Engineer: The target is a bacterial plasmid stabilization system protein: MKVRFLTLAQQELDDAVAWYNEQTTGLGQEFLDELDRVVRRAVTFPMSCPEIEPGVHRCLLARFPYGLIYGVDRETIVVVAVAHLHREPRYWVGRI

The starting binder is an antibody Fv: VH: EVTLKESGPALVKPTQTLTLTCTFSGFEFKSPALGLGWIRQPPGKALEWLANIRPNDEKFYNPSLKNRLTISKDTSKNQVVLTMTNMDPVDTATYYCARLYHNVLMVWGQGTMVTVSS VL: DIQMTQSPSSLSASVGDRVTITCLASEDIDLALAWYQQKPGKAPKLLIYAASFLHSGVPSRFSGSGSGTDYTLTISSLQPEDFATYYCQQDYSRPFTFGGGTKVEIK

Structure prediction before any mutation:
């Protein structure tokens, strides 16, 4: 399966990395490493993460208060959001 | 180091308009993940969220107070301003400025006590 | 509006005690819960956000747990500096709302 980040999801990822690096040197890399593990899990087992809306899944990161919001379009994992858990619910709905 | 400092009158008469200023430093108010907001606490009582503003000027108000509150920013002065009209003795409280990261109140100012009485 | 019911409203405890404070939301807030500590005359300080994540610099004796509507703050071994009032807060939906507070006092 291929992976595609929507532009706004990629921006959210980049912003989170920048934020964590401002808190502690190297913490942004730890965020990326965990996000990559979650993305690989979604690629391998697309239906393993809870379906939060029809066709939309959320995988939680274990060490960071974020969820990977994605859907499946044919053979592609489409990452809709890299969502902080305190962000307004369903704020990403307009992207799909 | 991020700092937030509230300023304004300590005493306000009933019906007057309160204006509070939060002066911030140690960060740029540009990231869409950030917010600046106001919370109050009456003496011996729980905290109440009032309003917050985002860098793109998106504004949110507590619906119970929405007709009395105005939040604005002046990024050239590193300031966020809260205006609250028609003050009443029940509005006596400590007013806090806070910086939000994705709606989490991460950093708080020291607060400023506002007393509303004749 | 989402109501946050916090219990107990106060408790007395000794240094070294395990303290548990609960927070009940009137509807599912999906982990959008924070805990604050406030000492007299001081601003609140963030302890925990996203129900279980420690804010930077918070001692590991503080922990948070829960999901849905039921959330818990635990202090595993109470220290002298932990005597304060604790508040939970949801930001799942506006208006953001706080619990009534739990005052932790020295026995």

Where do they meet?

Analyst: Mostly along two target loops, L61 to P65 and L85 to P89, with strand residues R58, L60, Y66 and H84 and helix residues D15, A16 and W19. All structures and binding changes here are computed, not measured. HC and LC mark the binder's heavy and light chains, and numbering is sequential along each chain. The baseline is the best design so far.

Engineer: Suppose someone swaps in H to N at HC position 102 and L to F at LC position 33. Is that an upgrade?

Analyst: Yes, a predicted upgrade, and both mutations enter the baseline. In CDR-H3, HC N102 keeps the histidine's packing against target H84 and also reaches target R87. LC residue 33, in CDR-L1, only grazes target H86 either way. The added contact may help, but neither mutation can be credited alone.

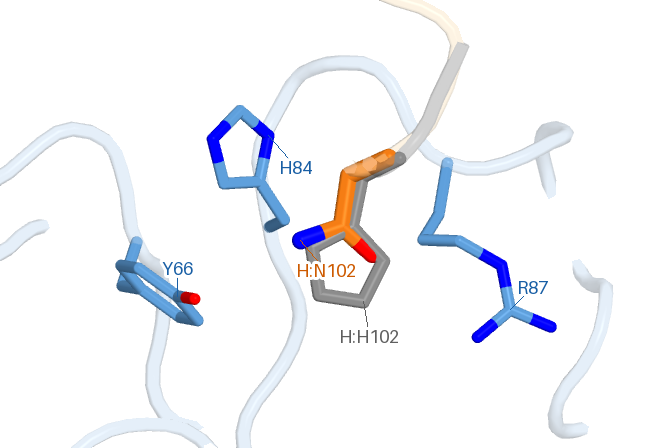
H to N at HC position 102, with the old side chain gray, the new one orange, and target Y66, H84 and R87 blue. Throughout, dashed lines are the polar contacts of just the one model drawn; the description keeps to bonds found in a majority of the models.

Engineer: Does A to V at LC position 32, with F to L at LC position 33, impair binding?

Analyst: Yes, predicted binding is impaired. LC A32 skims target L85 and H86, whereas valine rests against H86. LC residue 33 stays marginal. The branched valine may crowd CDR-L1, or the loop may miss support from the phenylalanine.

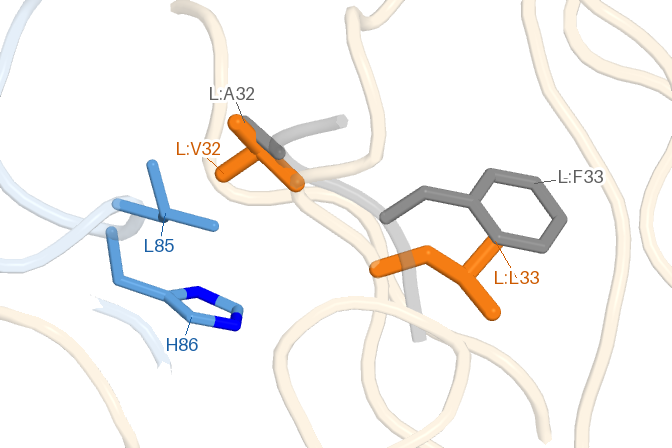
A to V at LC position 32 and F to L at LC position 33, with target L85 and H86.

Engineer: Should I prioritize D to Y at LC position 30?

Analyst: No, predicted binding falls sharply. LC D30, in CDR-L1, forms a salt bridge with target R58, which a bulky, neutral tyrosine cannot replace. This design has no reliable placement on the target, so that explanation is an inference.

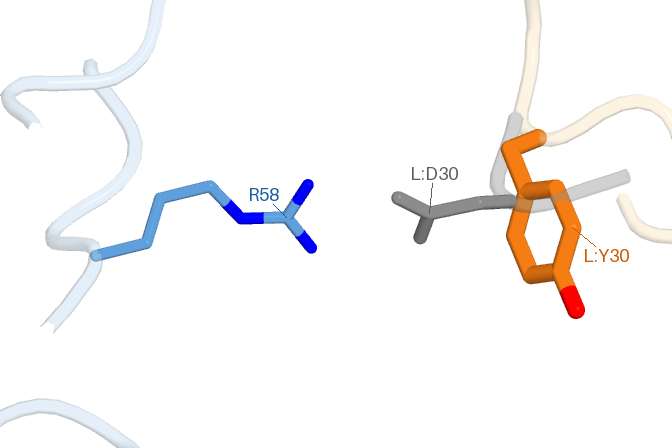
D to Y at LC position 30, with target R58.

Engineer: Is P to I at HC position 32, with A to G at LC position 32, an upgrade?

Analyst: No, a large predicted downgrade. HC P32, in CDR-H1, only brushes target D15, as LC A32 does target L85 and H86. The new arrangement is too uncertain to read. Removing a proline and adding a glycine could loosen both loops.

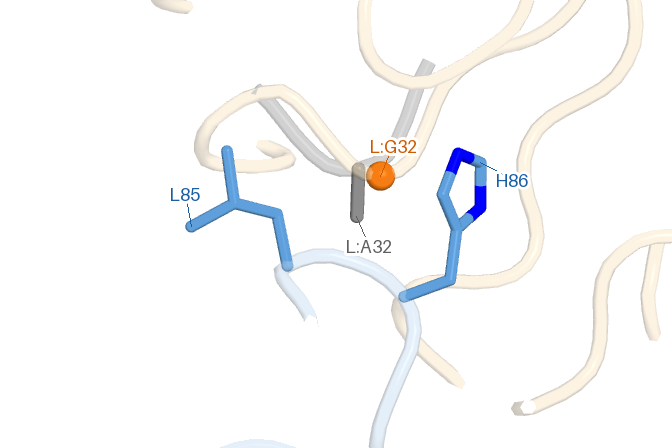
A to G at LC position 32, with target L85 and H86.

Engineer: Suppose the mutation is Y to F at HC position 101. Does binding improve?

Analyst: No, it is a modelled downgrade. This CDR-H3 tyrosine lies against target W19 and H84 and hydrogen-bonds to target Y66. Phenylalanine keeps the packing but lacks the hydroxyl for that bond, the likely cost. HC R99 also loses its contact with target W19.

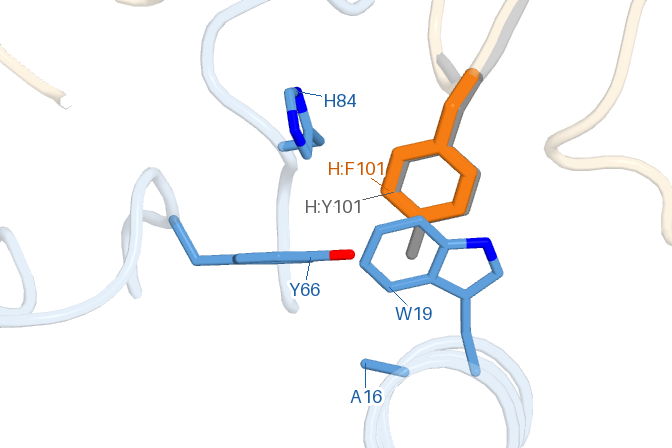
Y to F at HC position 101, with target A16, W19, Y66 and H84.

Engineer: Does V to S at HC position 104 impair binding?

Analyst: Yes, severely, by prediction. HC V104 gives target H86 a nonpolar surface in CDR-H3 to lean on. A smaller, polar serine probably cannot supply that, although the design yields no trustworthy structure to check.

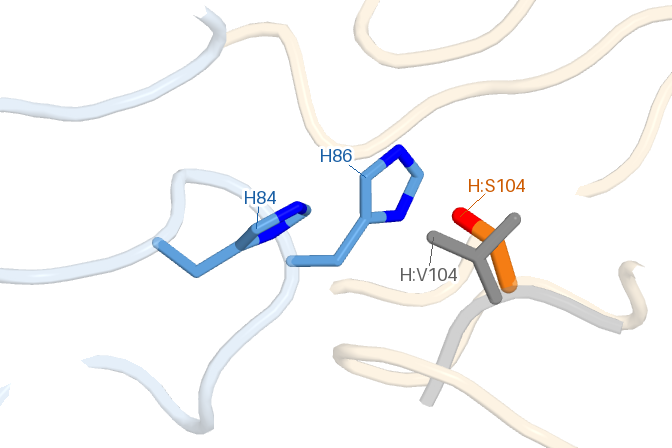
V to S at HC position 104, laid onto the baseline's pose, with target H84 and H86.

Engineer: Should I prioritize N to E at HC position 102 with Y to H at LC position 49?

Analyst: Yes, predicted binding rises, and both join the baseline. HC E102 still sits against target H84 and turns the packing with target R87 into a salt bridge. HC R54 is also no longer near that arginine's like charge. In the framework, LC H49 keeps the tyrosine's contacts with target P65 and H86 but leaves H84, as does HC Y101. Better charge pairing is a plausible reason, though the smaller ring at LC position 49 may contribute.

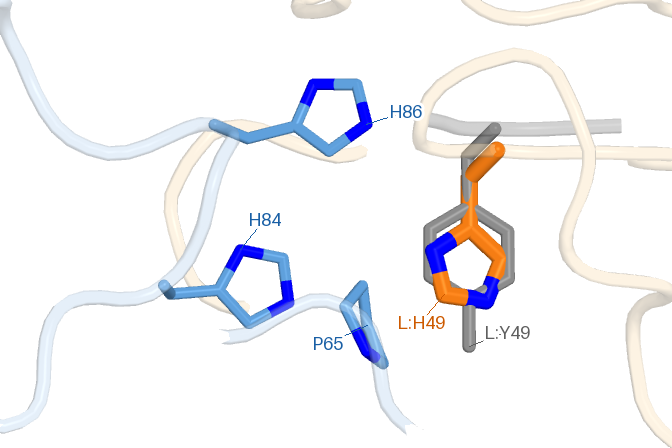
Y to H at LC position 49, with target P65, H84 and H86.

Engineer: Is Y to L at HC position 101 an upgrade?

Analyst: No, a steep computed downgrade, with no dependable pose. Leucine has neither the aromatic ring that meets target W19 nor the hydroxyl that bonds to target Y66. Hydrophobicity alone seems insufficient here.

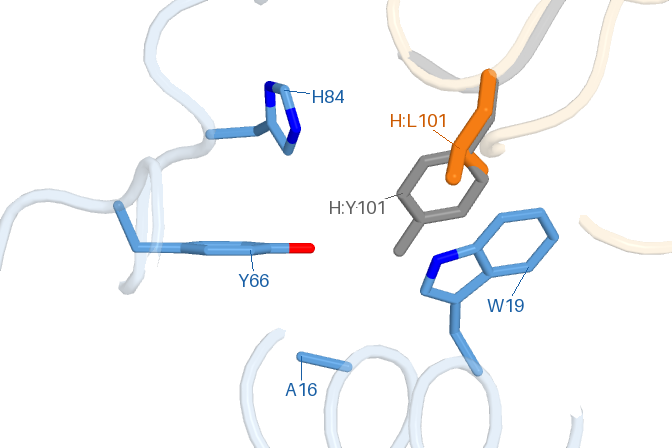
Y to L at HC position 101, laid onto the baseline's pose, with target A16, W19, Y66 and H84.

Engineer: Suppose someone makes D to S at LC position 91. Is that better for binding?

Analyst: Yes, a predicted upgrade, and it becomes the baseline. In CDR-L3, LC D91 both presses against target H86 and hydrogen-bonds to it, while serine keeps only the bond. The gain comes even though HC R54 is again near the like charge of target R87. A small, neutral partner may suit target H86 because it is less costly to bury than a carboxylate.

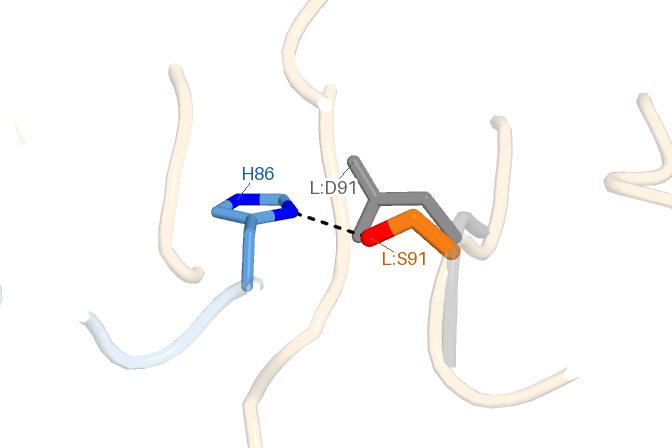
D to S at LC position 91, with target H86.

Engineer: Does D to E at LC position 30 impair binding?

Analyst: Yes, modelled binding weakens. Glutamate keeps the charge but loses the salt bridge to target R58 and merely grazes target L85. LC A50 also comes off target P65, while HC M106 gains contact with target W19. The extra methylene apparently puts the charge in the wrong place.

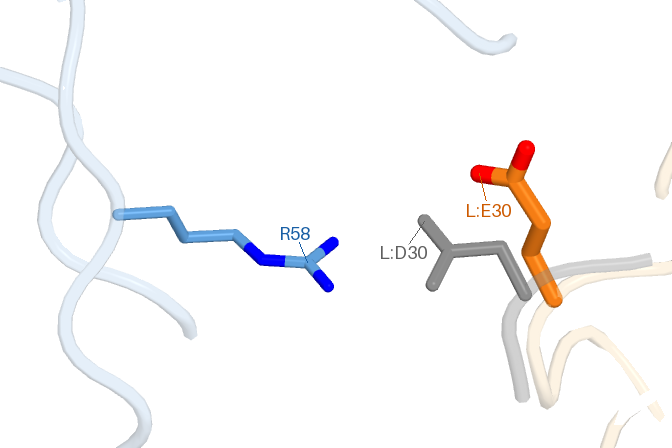
D to E at LC position 30, with target R58.

Engineer: On this baseline, should I prioritize Y to F at HC position 101?

Analyst: No, expected binding falls again. Phenylalanine retains target W19 and picks up H84. HC R99 gains a salt bridge to target E22, HC M106 meets target W19, and LC S91 bonds to the backbone of target H86. Yet the hydrogen bond to target Y66 is lost on both baselines, which suggests it outweighs these additions.

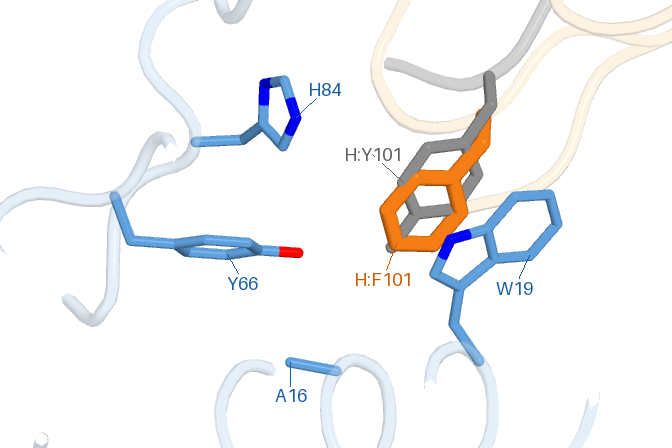
Y to F at HC position 101, with target A16, W19, Y66 and H84.

Engineer: Is A to H at LC position 32, with A to L at LC position 50, an upgrade?

Analyst: No, a major predicted downgrade. LC A50, in CDR-L2, nestles against target P65 and L85 and makes a backbone hydrogen bond with target H86. LC A32 borders L85 and H86 too. Larger side chains may leave that target loop too little room, but their placement is unresolved and either could be responsible.

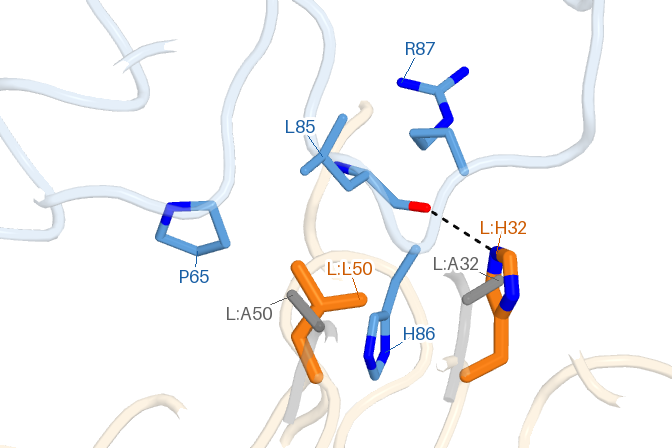
A to L at LC position 50 and A to H at LC position 32, with target P65, L85, H86 and R87.

Engineer: Suppose we take F to L at LC position 33 and H to Y at LC position 49. Does that help?

Analyst: No, restoring these starting residues is a large computed downgrade. LC H49 touches only target P65 in this baseline, and tyrosine adds H84 and H86. LC residue 33 still hardly meets the target. The contacts don't explain the loss. Both designs that restore LC L33 fare worse, but each carries a second mutation.

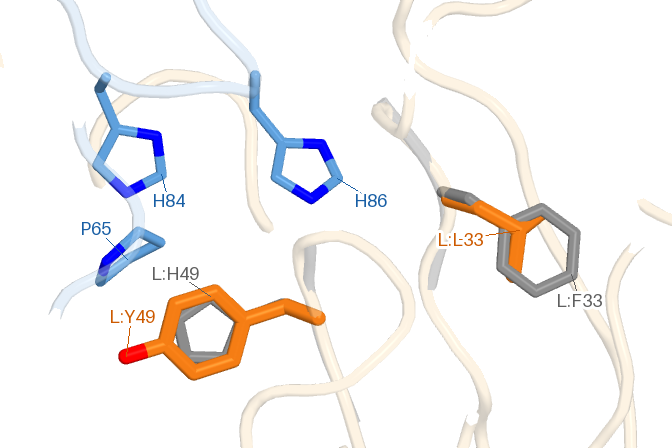
H to Y at LC position 49 and F to L at LC position 33, with target P65, H84 and H86.

Engineer: Does P to Y at HC position 32, with A to V at LC position 50, impair binding?

Analyst: Yes, predicted binding is badly impaired. HC Y32 reaches target E12, D15 and R87, where proline only skirts D15. LC V50 keeps alanine's contacts and adds packing against target H86, and HC R54 is no longer close to target R87. All that looks favorable, so the cause is unclear. Crowding or a less rigid CDR-H1 is possible.

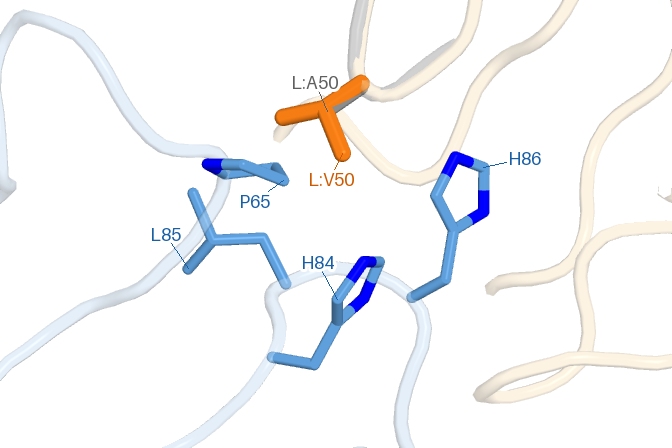
A to V at LC position 50, with target P65, H84, L85 and H86.

Engineer: Should I prioritize N to S at HC position 103?

Analyst: No, computed binding drops. HC N103, in CDR-H3, hydrogen-bonds to target E88 and to the backbone of target H86. Serine makes neither bond and scarcely reaches H86, probably because it is too short to stand in for the amide.

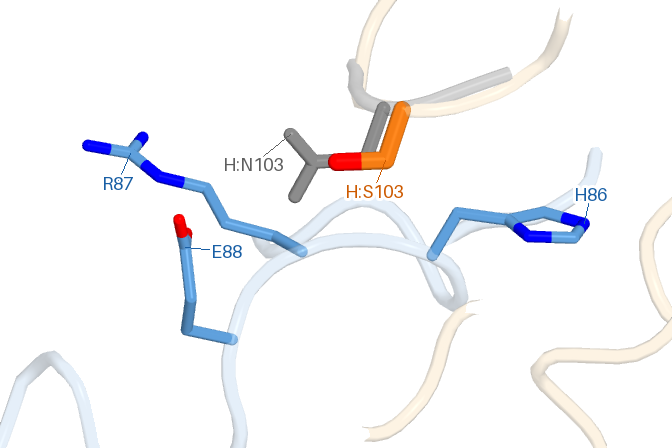
N to S at HC position 103, with target H86, R87 and E88.

Engineer: Is F to V at LC position 53 an upgrade?

Analyst: No, more of a predicted sidegrade, so the baseline keeps phenylalanine. LC F53, in CDR-L2, covers target A62 through P65, and valine gives up only A62. Meanwhile HC Y101 gains target H84, LC L31 gains target L60, and HC R54 parts from target R87. Those shifts may compensate, or this patch may not need a ring.

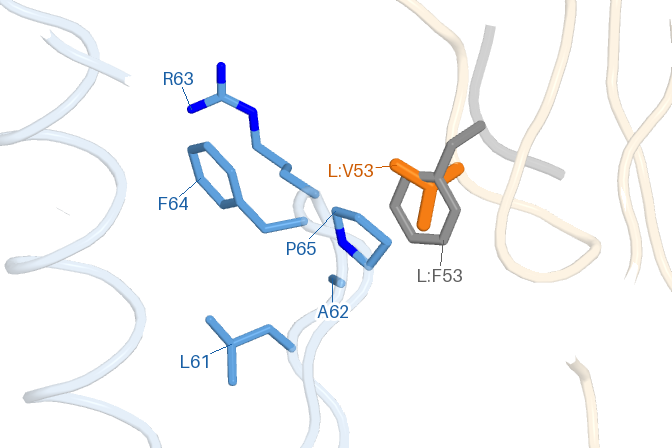
F to V at LC position 53, with target L61 through P65.

Engineer: Suppose someone combines N to E at HC position 103 with F to M at LC position 53. Is that an upgrade?

Analyst: No, a large modelled downgrade. HC E103 loses both of asparagine's hydrogen bonds, and HC R54, in CDR-H2, loses its salt bridge with target E88. LC M53 covers target R63 through P65, just as the tolerated valine does. That casts suspicion on placing a negative charge near target E88, though the glutamate is not tested alone.

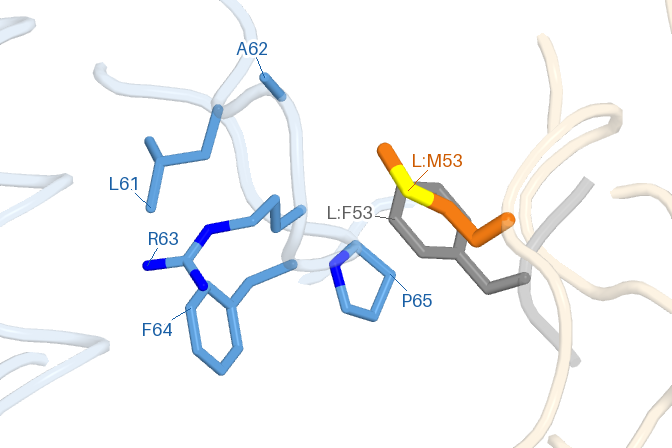
F to M at LC position 53, with target L61 through P65.

Engineer: Does R to M at HC position 99, with D to S at LC position 30, impair binding?

Analyst: Yes, predicted binding is far weaker. In CDR-H3, HC M99 lies against target W19 as arginine does. LC S30 gives up the salt bridge to target R58 for a faint touch on target L85. That loss fits the other mutations of LC D30, but removing the arginine may also hurt.

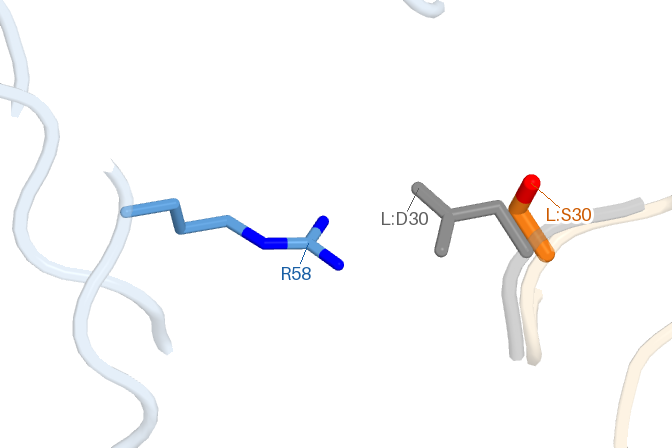
D to S at LC position 30, with target R58.

Engineer: Which design is best overall?

Analyst: The one carrying H to E at HC position 102, L to F at LC position 33, Y to H at LC position 49 and D to S at LC position 91. Its interface is confidently modelled, and its predicted binding is far better than the starting design's: VH: EVTLKESGPALVKPTQTLTLTCTFSGFEFKSPALGLGWIRQPPGKALEWLANIRPNDEKFYNPSLKNRLTISKDTSKNQVVLTMTNMDPVDTATYYCARLYENVLMVWGQGTMVTVSS VL: DIQMTQSPSSLSASVGDRVTITCLASEDIDLAFAWYQQKPGKAPKLLIHAASFLHSGVPSRFSGSGSGTDYTLTISSLQPEDFATYYCQQSYSRPFTFGGGTKVEIK

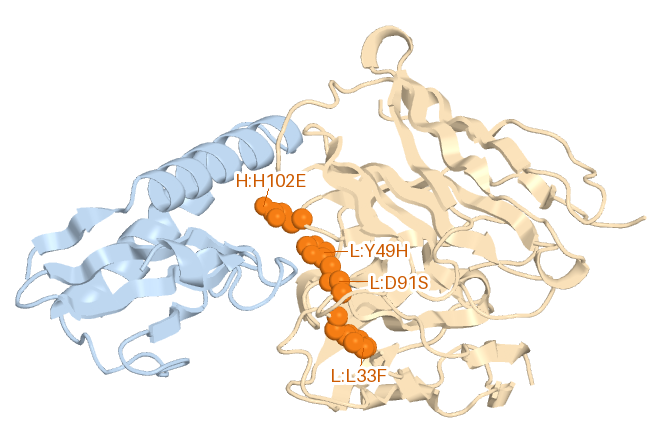
The final complex, with the target pale blue, the binder pale orange and side chains that differ from the start as orange spheres.

Engineer: What does this target want from a binder?

Analyst: The predictions favor a close fit around target H86: nonpolar HC V104, a small neutral hydrogen-bonding side chain at LC position 91, alanines at LC positions 32 and 50, and the amide of HC N103, which also bonds to target E88. They favor tyrosine at HC position 101, with its ring on target W19 and its hydroxyl on target Y66.

Opposite charges surround that core. LC D30 pairs with target R58, HC E102 with target R87, and the unvaried HC R54 and LC R94 with target E88. LC F33 and LC H49 are worth keeping, though their effects, like that of HC E102, are never isolated. LC position 53 accepts phenylalanine or valine.

The predictions discourage lengthening or neutralizing LC D30, removing the hydrogen bonds of HC Y101 or HC N103, and, less certainly, adding bulk beside target L85 and H86. Extra contacts alone are a poor guide, since several designs gain them and still lose predicted binding.